Editing a minibinder against a GGDEF domain-containing protein

We start with a helical minibinder of 80 residues, which lays its second and third helices against a GGDEF domain-containing protein from Xanthomonadales. All the structures and outcomes here are computed, and none has been checked by experiment.

The target, possibly a single domain of the protein: LTGLPNRRAFDLALKRALEAARREQRPLSLAMLDVDHFKAVNDKYSHSIGDTVLREVGRLLIETSRASDFAARVGGEEFALIFHDTTLVQARSTCERLRQAFHAQADWADVTDLQISFSAGLAEWNGEGESESALVQRADDALYQAKQDGRDRICIG

The starting design: DDFFDYLEDEIEEEIDELDDSDPELRFYYYLEFALEAYLDEQERAGEPFDEDDFFDYYYELFGEDVFGEEIEKLRRRRRR

The predicted pose of the binder on its target:
């Protein structure tokens, strides 16, 4: 639907990216994203419109990230980005460009005045001592904080 | 000489040559990822490398919608 790899691909990709980052001693960053108020879009319009919104999300993720970055759909309205060889500052810059691209797109799914935003949690891997699950947890906790803080924002884990 | 040697060479060549803005570059990064993961898993399990099994593995991770046409073109070029 979205043209993005699934949850299993994401889990595998993250594990391999961390192994490579440890071996090569390079930075790695992870963003976990949720589409804001997506259930309301489905409820107000239709599942067909919701599906189109998700497809457009996938397009923007691909357009904003590098080919070497790994974008995945990890849940119904949940997405993730793995940023190889990328510091927190660099990853935040990309996520902010993505956030602005969401705002710049008018009439999502060809629905007049439909605007879509996302909330994201961003974390840079702390290095050899931090497990895969700990990195994911920091990004997830930051995502939760972004939603608690009013959505349409990126929080750092 | 075999399919996996051909594929590794193709991936390396295309990643080196394609422009960062070319959408095909992402296809080859996905292909590289799937190939490396597949070969590692088969080696750890002591299982053989099989071309059709690899394409099944790719589709398990990405589905037919993620560069499926590119995968099918690759399969057609390698048919004997």
């Amino acid at each position: 639907l979205t043209g993005l790899p699934n949850r299993r691909a994401f889990d595998l990709a993250l594990k391999r990216a961390l192994e490579a980052a440890r071996r090569e001693q390079r930075p790695l960053s992870l963003a976990m994203l949720d589409v804001d108020h997506f259930k309301a879009v489905n409820d107000k319009y239709s599942h067909s419109i919701g599906d189109t919104v998700l497809r457009e999300v996938g397009r923007l993720l691909i357009e904003t990230s590098r080919a070497s970055d790994f974008a995945a759909r990890v849940g119904g309205e949940e997405f993730a980005l793995i940023f190889h060889d990328t510091t927190l500052v660099q990853a935040r810059s990309t996520c902010e460009r993505l956030r602005q691209a969401f705002h710049a797109q008018a009439d999502w799914a060809d629905v007049t005045d439909l605007q879509i935003s996302f909330s994201a949690g961003l974390a840079e891997w702390n290095g050899e001592g931090e497990s895969e699950s700990a990195l994911v947890q920091r990004a997830d906790d930051a995502l939760y904080q972004a939603k608690q803080d009013g959505r349409d924002r990126i929080c750092i884990g | 000489d075999d399919f996996f040697d051909y594929l590794e060479d193709e991936i390396e060549e295309e990643i080196d040559e394609l422009d960062d803005s070319d959408p095909e570059l992402r296809f080859y990064y996905y292909l590289e990822f799937a190939l490396e993961a597949y070969l590692d898993e088969q080696e750890r399990a002591g299982e053989p490398f099989d071309e059709d099994d690899f394409f099944d593995y790719y589709y398990e991770l990405f589905g037919e919608d993620v560069f499926g046409e590119e995968i099918e073109k690759l399969r057609r070029r390698r048919r004997r």

On binder helix 2, Arg26 hydrogen-bonds to the target backbone at Ile62, Ser65, Arg66 and Asp69, while Leu25 and Tyr29 rest on the target loop around Ala67. Binder Tyr30 and Phe33 cover a largely nonpolar patch that includes target Pro5, Leu12, Ala13 and Phe70, and binder Glu36 and Asp40 form salt bridges with target Arg16. From helix 3, Glu60 pairs with target Arg8, Leu61 lies against target Arg8, Ala9 and Leu12, and Phe62 meets target Pro5. Each step edits the best design so far, which we call the template.

Step 1. Together, E32R, F33L and K73E are predicted to be beneficial. Of these positions only 33, on helix 2, is in steady contact with the target, and leucine meets the same target residues as phenylalanine: Leu12, Ala13, Arg16 and Phe70. The smaller side chain may fit more comfortably, though the two charge reversals could also contribute. All three edits enter the template.

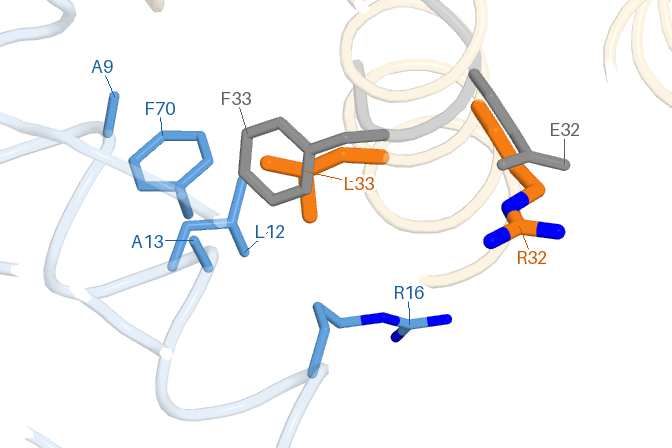
F33L and E32R with target Leu12, Ala13, Arg16 and Phe70; old side chains are gray, new ones orange and target residues blue. Dashes in these pictures mark polar contacts in a single prediction; the description keeps to bonds found in a majority of the models.

Step 2. With Y30Q, D40T and F62Y, the design is inferior by the score. Binder Gln30 still touches target Phe70 but gives up Pro5. Threonine at 40 offers target Arg16 a hydrogen bond in place of a salt bridge, and the bridge from binder Glu36 goes too. Tyrosine at 62 keeps the old contacts. Reduced packing and weaker charge pairing are both plausible costs, and the template stands.

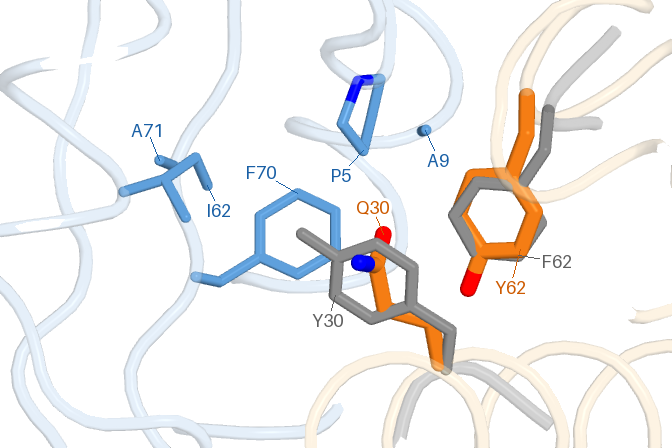
F62Y and Y30Q, shown with target Pro5, Ala9 and Phe70.

Step 3. The calculation strongly disfavors R26W, L33I and Y57L. It cannot place this variant reliably, so we have only the old contacts to reason from. Binder Arg26 donates hydrogen bonds to the target backbone between Ile62 and Asp69, a network that a rigid tryptophan could hardly reproduce. That makes it a suspect, although the other two edits also alter side chains near target Leu12.

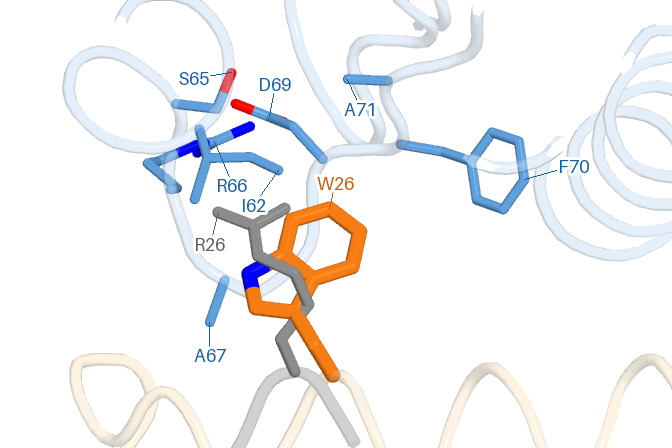
R26W beside target Ile62, Ser65, Arg66, Ala67 and Asp69.

Step 4. L25A, on its own, is predicted to be neutral. Shortening this helix 2 side chain removes most of its contact with target Ala67, while binder Asp20 gains hydrogen bonds to target Ala67 and Ser68. Either the leucine contributes little or the new bonds make up for it. The template keeps Leu25.

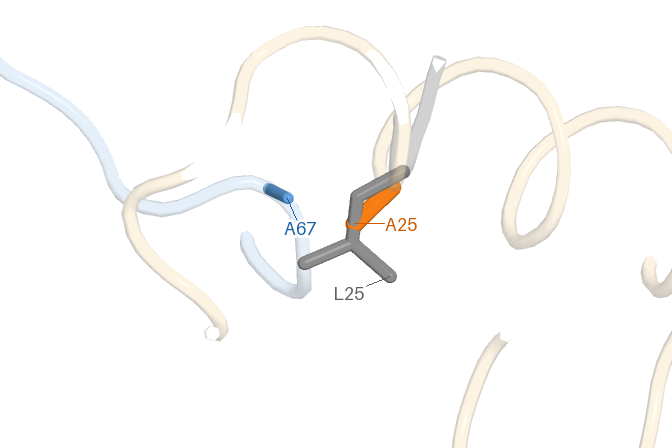
L25A next to target Ala67.

Step 5. E36L, E60D and F62K make the design much less likely to bind, by the model. The first two edits lose the salt bridges from those positions to target Arg16 and Arg8. At 62, a ring lying against target Pro5, Ala9 and Phe70 gives way to a lysine that hydrogen-bonds to the backbone of target Gly3. The binder shifts on the target, perhaps because charge pairing and nonpolar packing go at once.

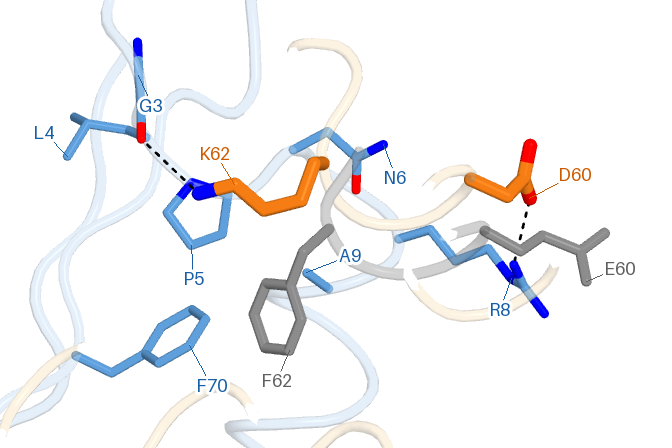
F62K and E60D with target Gly3, Pro5, Asn6, Arg8 and Phe70.

Step 6. Next come Y29F, L33A and L61K, which are predicted to be strongly deleterious. No dependable binding arrangement emerges. In the template, binder Leu33 and Leu61 both meet target Leu12. Alanine would cover less of that patch, and lysine would bring a positive charge near target Arg8. Either could matter, and we cannot separate them from the hydroxyl lost at 29.

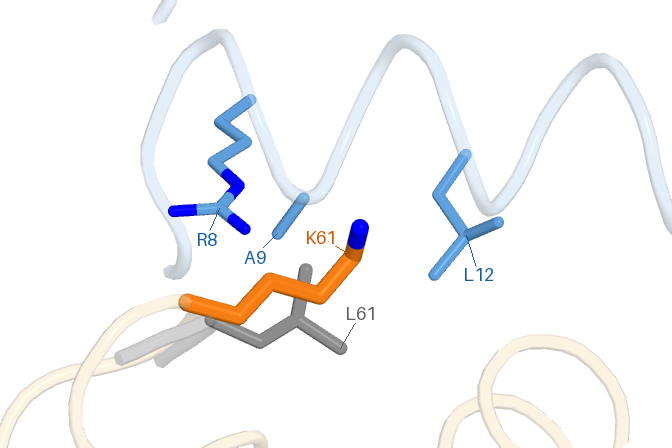
L61K, laid onto the earlier design's pose, with target Arg8, Ala9 and Leu12.

Step 7. The single edit F62E is far inferior by the score. Phenylalanine at this helix 3 position sits against target Pro5, Ala9 and Phe70, whereas glutamate only grazes them. Farther off, binder Glu36 loses its salt bridge to target Arg16. Here the effect belongs to one edit, and the likely reason is that a carboxylate, which prefers water, is a poor replacement for a ring on a nonpolar surface.

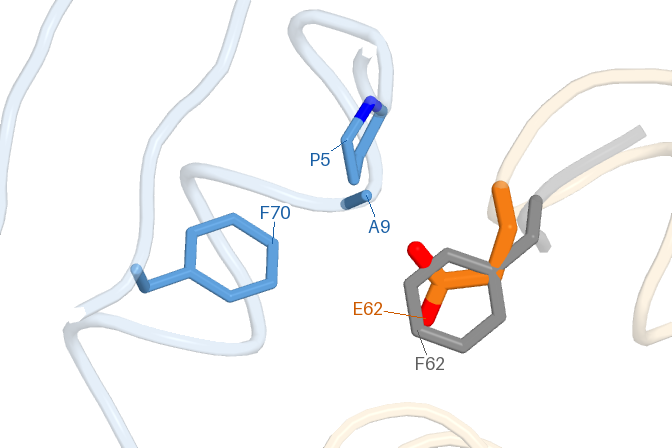
F62E facing target Pro5, Ala9 and Phe70.

Step 8. Y29D, E60D and L61Y are heavily disfavored by the calculation. Binder Asp60 keeps the salt bridge to target Arg8, and tyrosine at 61 still lies on target Arg8, Ala9 and Leu12. The visible losses are on helix 2, where Asp29 scarcely reaches target Ala67 and Ser68, and binder Arg26 lets go of the backbone of target Ser65. A looser hold on that loop may be responsible, as may the extra bulk at 61.

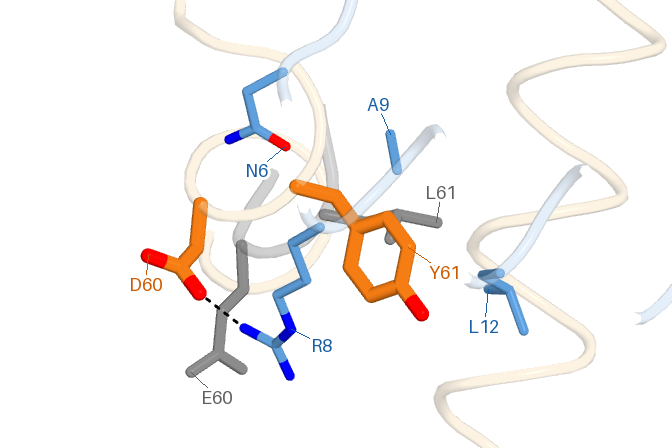
L61Y and E60D with target Asn6, Arg8, Ala9 and Leu12.

Step 9. By the model, L33M, E36Y and D40Y leave the design less likely to bind. Methionine preserves the contacts at 33, so the clearer change is around target Arg16, which loses its acidic partners. Binder Tyr36 only brushes it, and Tyr40 finds no lasting contact. Leaving that arginine unpaired is a reasonable explanation, though no edit is isolated.

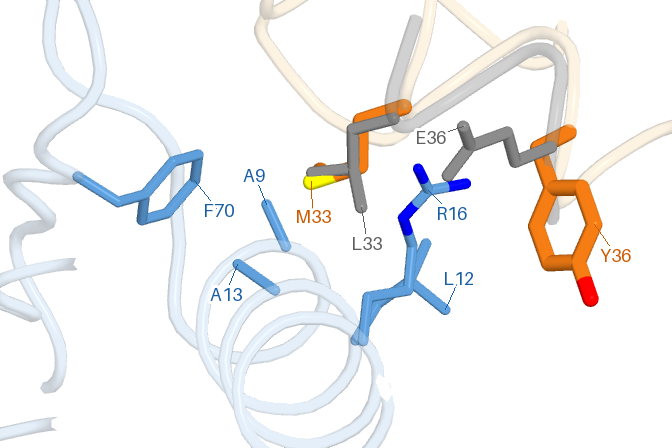
L33M and E36Y with target Leu12, Ala13, Arg16 and Phe70.

Step 10. The set Y30R, E60D and L61A comes out far inferior by the score. Binder Arg30 retains target Pro5 but loses Phe70, and binder Ala61 retains target Arg8 and Ala9 but falls short of Leu12. The salt bridge at 60 survives, and backbone hydrogen bonds form to target Asn6. These polar contacts apparently cannot compensate for thinner coverage of the nonpolar patch.

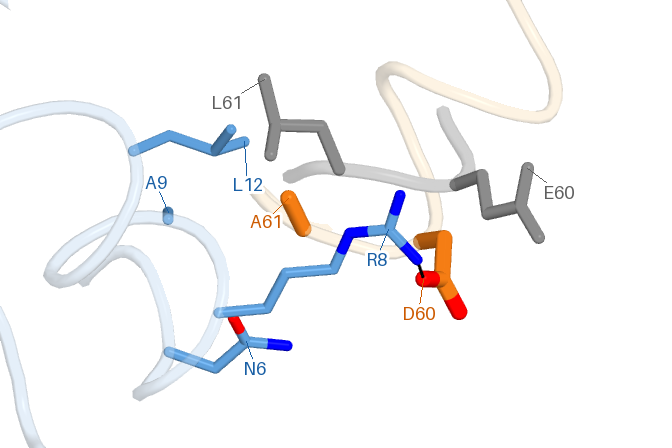
L61A and E60D near target Asn6, Arg8, Ala9 and Leu12.

Step 11. A37S, made alone, is favored by the calculation. Serine rests on target Leu12 just as alanine does, and the backbone of its helix 2 neighbor Glu36 gains a hydrogen bond to target Arg16. The new hydroxyl shows no hydrogen bond of its own to the target, so the benefit may come from a small adjustment in how the helix sits. Ser37 joins the template.

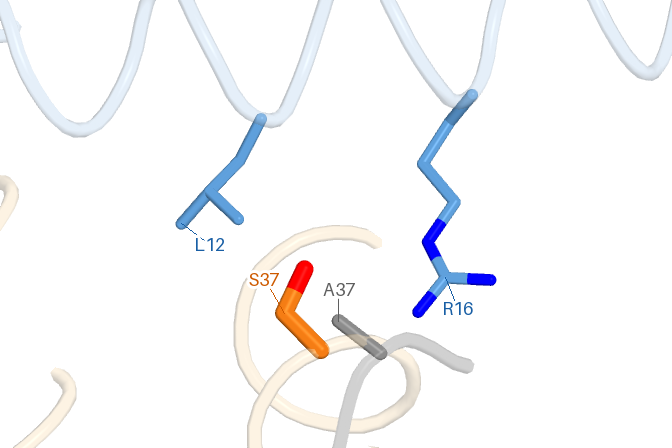
A37S with target Leu12 and Arg16.

Step 12. For L33Y, Y57M and E60W, the predicted effect is strongly deleterious. Binder Tyr33 loses target Leu12, and binder Met57 no longer leans on target Arg8. Tryptophan at 60 lies against that arginine but cannot pair with its charge, and the template's salt bridge from binder Glu41 to it also disappears. Binder Arg26 gains hydrogen bonds, but the losses around target Arg8 and Leu12 seem to outweigh them.

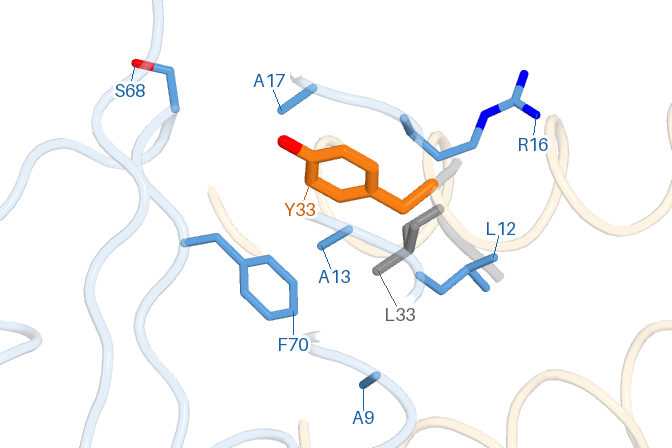
L33Y among target Leu12, Ala13, Arg16 and Phe70.

Step 13. With L61M, F62L and V66T, the model finds binding much less likely. Binder Met61 loses its packing on target Arg8 and its backbone hydrogen bond with target Asn6. Leucine at 62 still meets target Pro5 and Phe70, while Thr66, in a binder loop, hardly reaches target Gly3. Binder Leu33 and Ser37 also come away from target Leu12, which suggests that this surface depends on side-chain shape as well as nonpolar character.

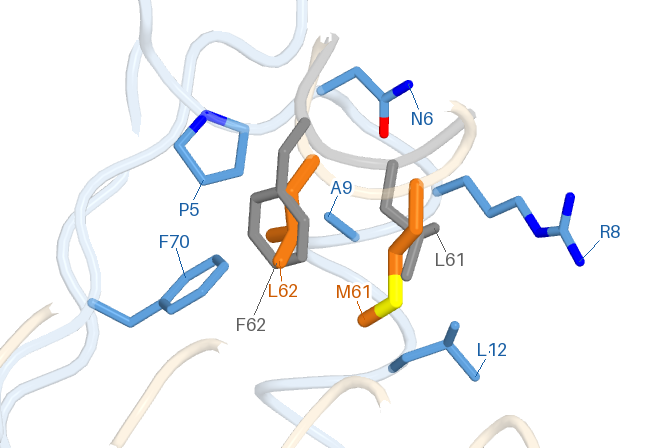
L61M and F62L with target Pro5, Asn6, Arg8, Leu12 and Phe70.

Step 14. E36Y, D50T and E51Q give a design that is superior by the score. Binder Tyr36 lies against target Arg16, where the glutamate offers a backbone hydrogen bond, and aromatic rings generally sit well on arginine. Unlike in step 9, binder Asp40 remains to pair with the charge, which may explain the difference. Positions 50 and 51 make no steady contact, but removing their charges could contribute. We carry all three edits forward.

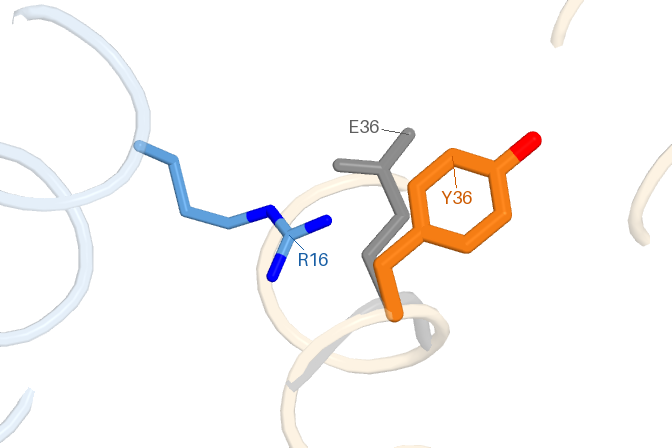
E36Y alongside target Arg16.

Step 15. L33T, R44I and E60D are predicted to be highly deleterious. Binder Thr33 keeps only target Ala13, giving up Leu12, Arg16 and Phe70, and the shorter acid at 60 loses its salt bridge to target Arg8. Replacing binder Arg44 removes a positive charge near target Lys15, which might be expected to help, but any such relief appears to be swamped.

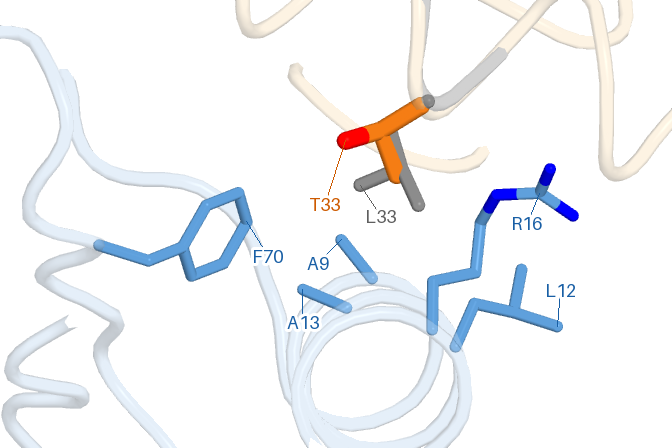
L33T with target Leu12, Ala13, Arg16 and Phe70.

Step 16. The combination E41H, L61F and F62M is strongly disfavored by the calculation. Target Arg8 loses both the salt bridge from binder position 41 and the packing from 61, and methionine at 62 keeps target Pro5 without Phe70. Backbone hydrogen bonds to target Asn6 vanish, as does the bridge from binder Asp40 to target Arg16. The cost is probably spread across these losses.

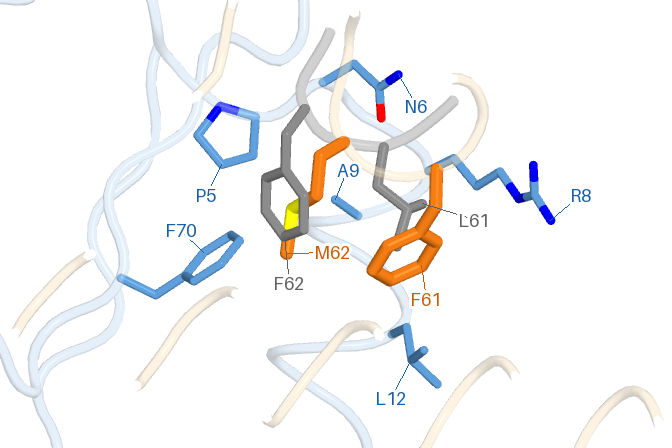
L61F and F62M beside target Pro5, Asn6, Arg8, Leu12 and Phe70.

Step 17. After R26K, Y29M and L61N, the design is far less likely to bind, by the model. Binder Lys26 still hydrogen-bonds to the target loop, in a different pattern, while Met29 loses target Ala67. Polar Asn61 turns to target Asn6 and leaves target Arg8, Ala9 and Leu12. Binder Leu33 also loses that leucine, and binder Glu60 its salt bridge. Uncovering target Leu12 is again a plausible cost, so we cannot judge the lysine alone.

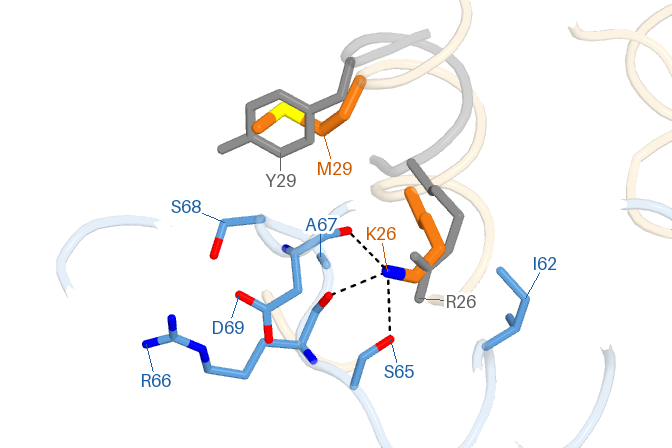
R26K and Y29M with target Ile62 and the loop from Ser65 to Asp69.

Step 18. E41L, E60Q and L61Y yield a design far inferior by the score. Tyrosine keeps the packing partners of binder Leu61, but neither Leu41 nor Gln60 can form a salt bridge with target Arg8. That loss is the most evident explanation, although tyrosine at 61 also appears in step 8 and may carry its own cost. The template is unchanged.

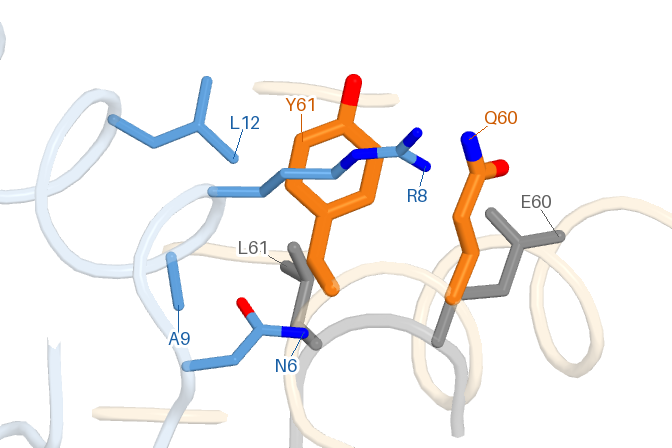
L61Y and E60Q with target Asn6, Arg8, Ala9 and Leu12.

The best design overall is the template from step 14, carrying E32R, F33L, E36Y, A37S, D50T, E51Q and K73E. It is far superior to the start by the score, and its interface is predicted with confidence.

Its sequence: DDFFDYLEDEIEEEIDELDDSDPELRFYYYLRLALYSYLDEQERAGEPFTQDDFFDYYYELFGEDVFGEEIEELRRRRRR

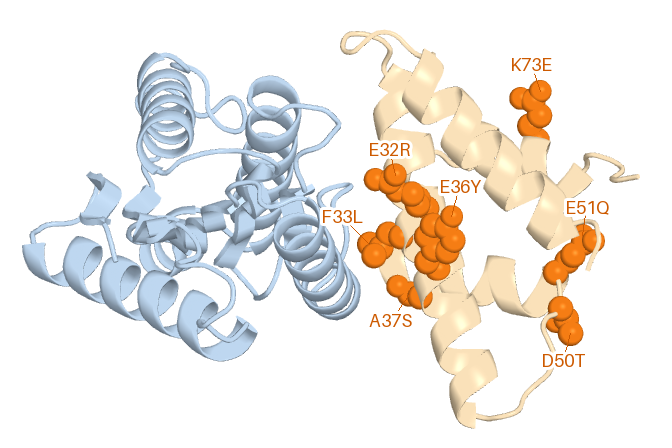
The whole final complex, with the target pale blue, the binder pale orange and the side chains that differ from the start as orange spheres.

So what does this target want from a binder? The predictions favor close nonpolar coverage of target Pro5, Ala9, Leu12 and Phe70, supplied by binder Tyr30, Leu33, Leu61 and Phe62. The evidence is cleanest at 62, where glutamate alone is strongly disfavored. Every design that replaces Leu33 or Leu61 also fares worse, whether the newcomer is smaller, larger or more polar, though always in the company of other edits.

Around that patch, the predictions favor acidic partners for the target's arginines: binder Glu41 and Glu60 for Arg8, and binder Asp40 for Arg16. With Asp40 in place, tyrosine suits position 36, and serine is preferred to alanine at 37. Against the target loop from Ser65 to Asp69, the favored designs keep binder Arg26 for backbone hydrogen bonds and Tyr29 for packing, while Leu25 can shrink to alanine with little predicted effect. What to avoid, by the model, is putting charge on the nonpolar patch, uncovering target Leu12, or leaving target Arg8 or Arg16 without an acidic partner.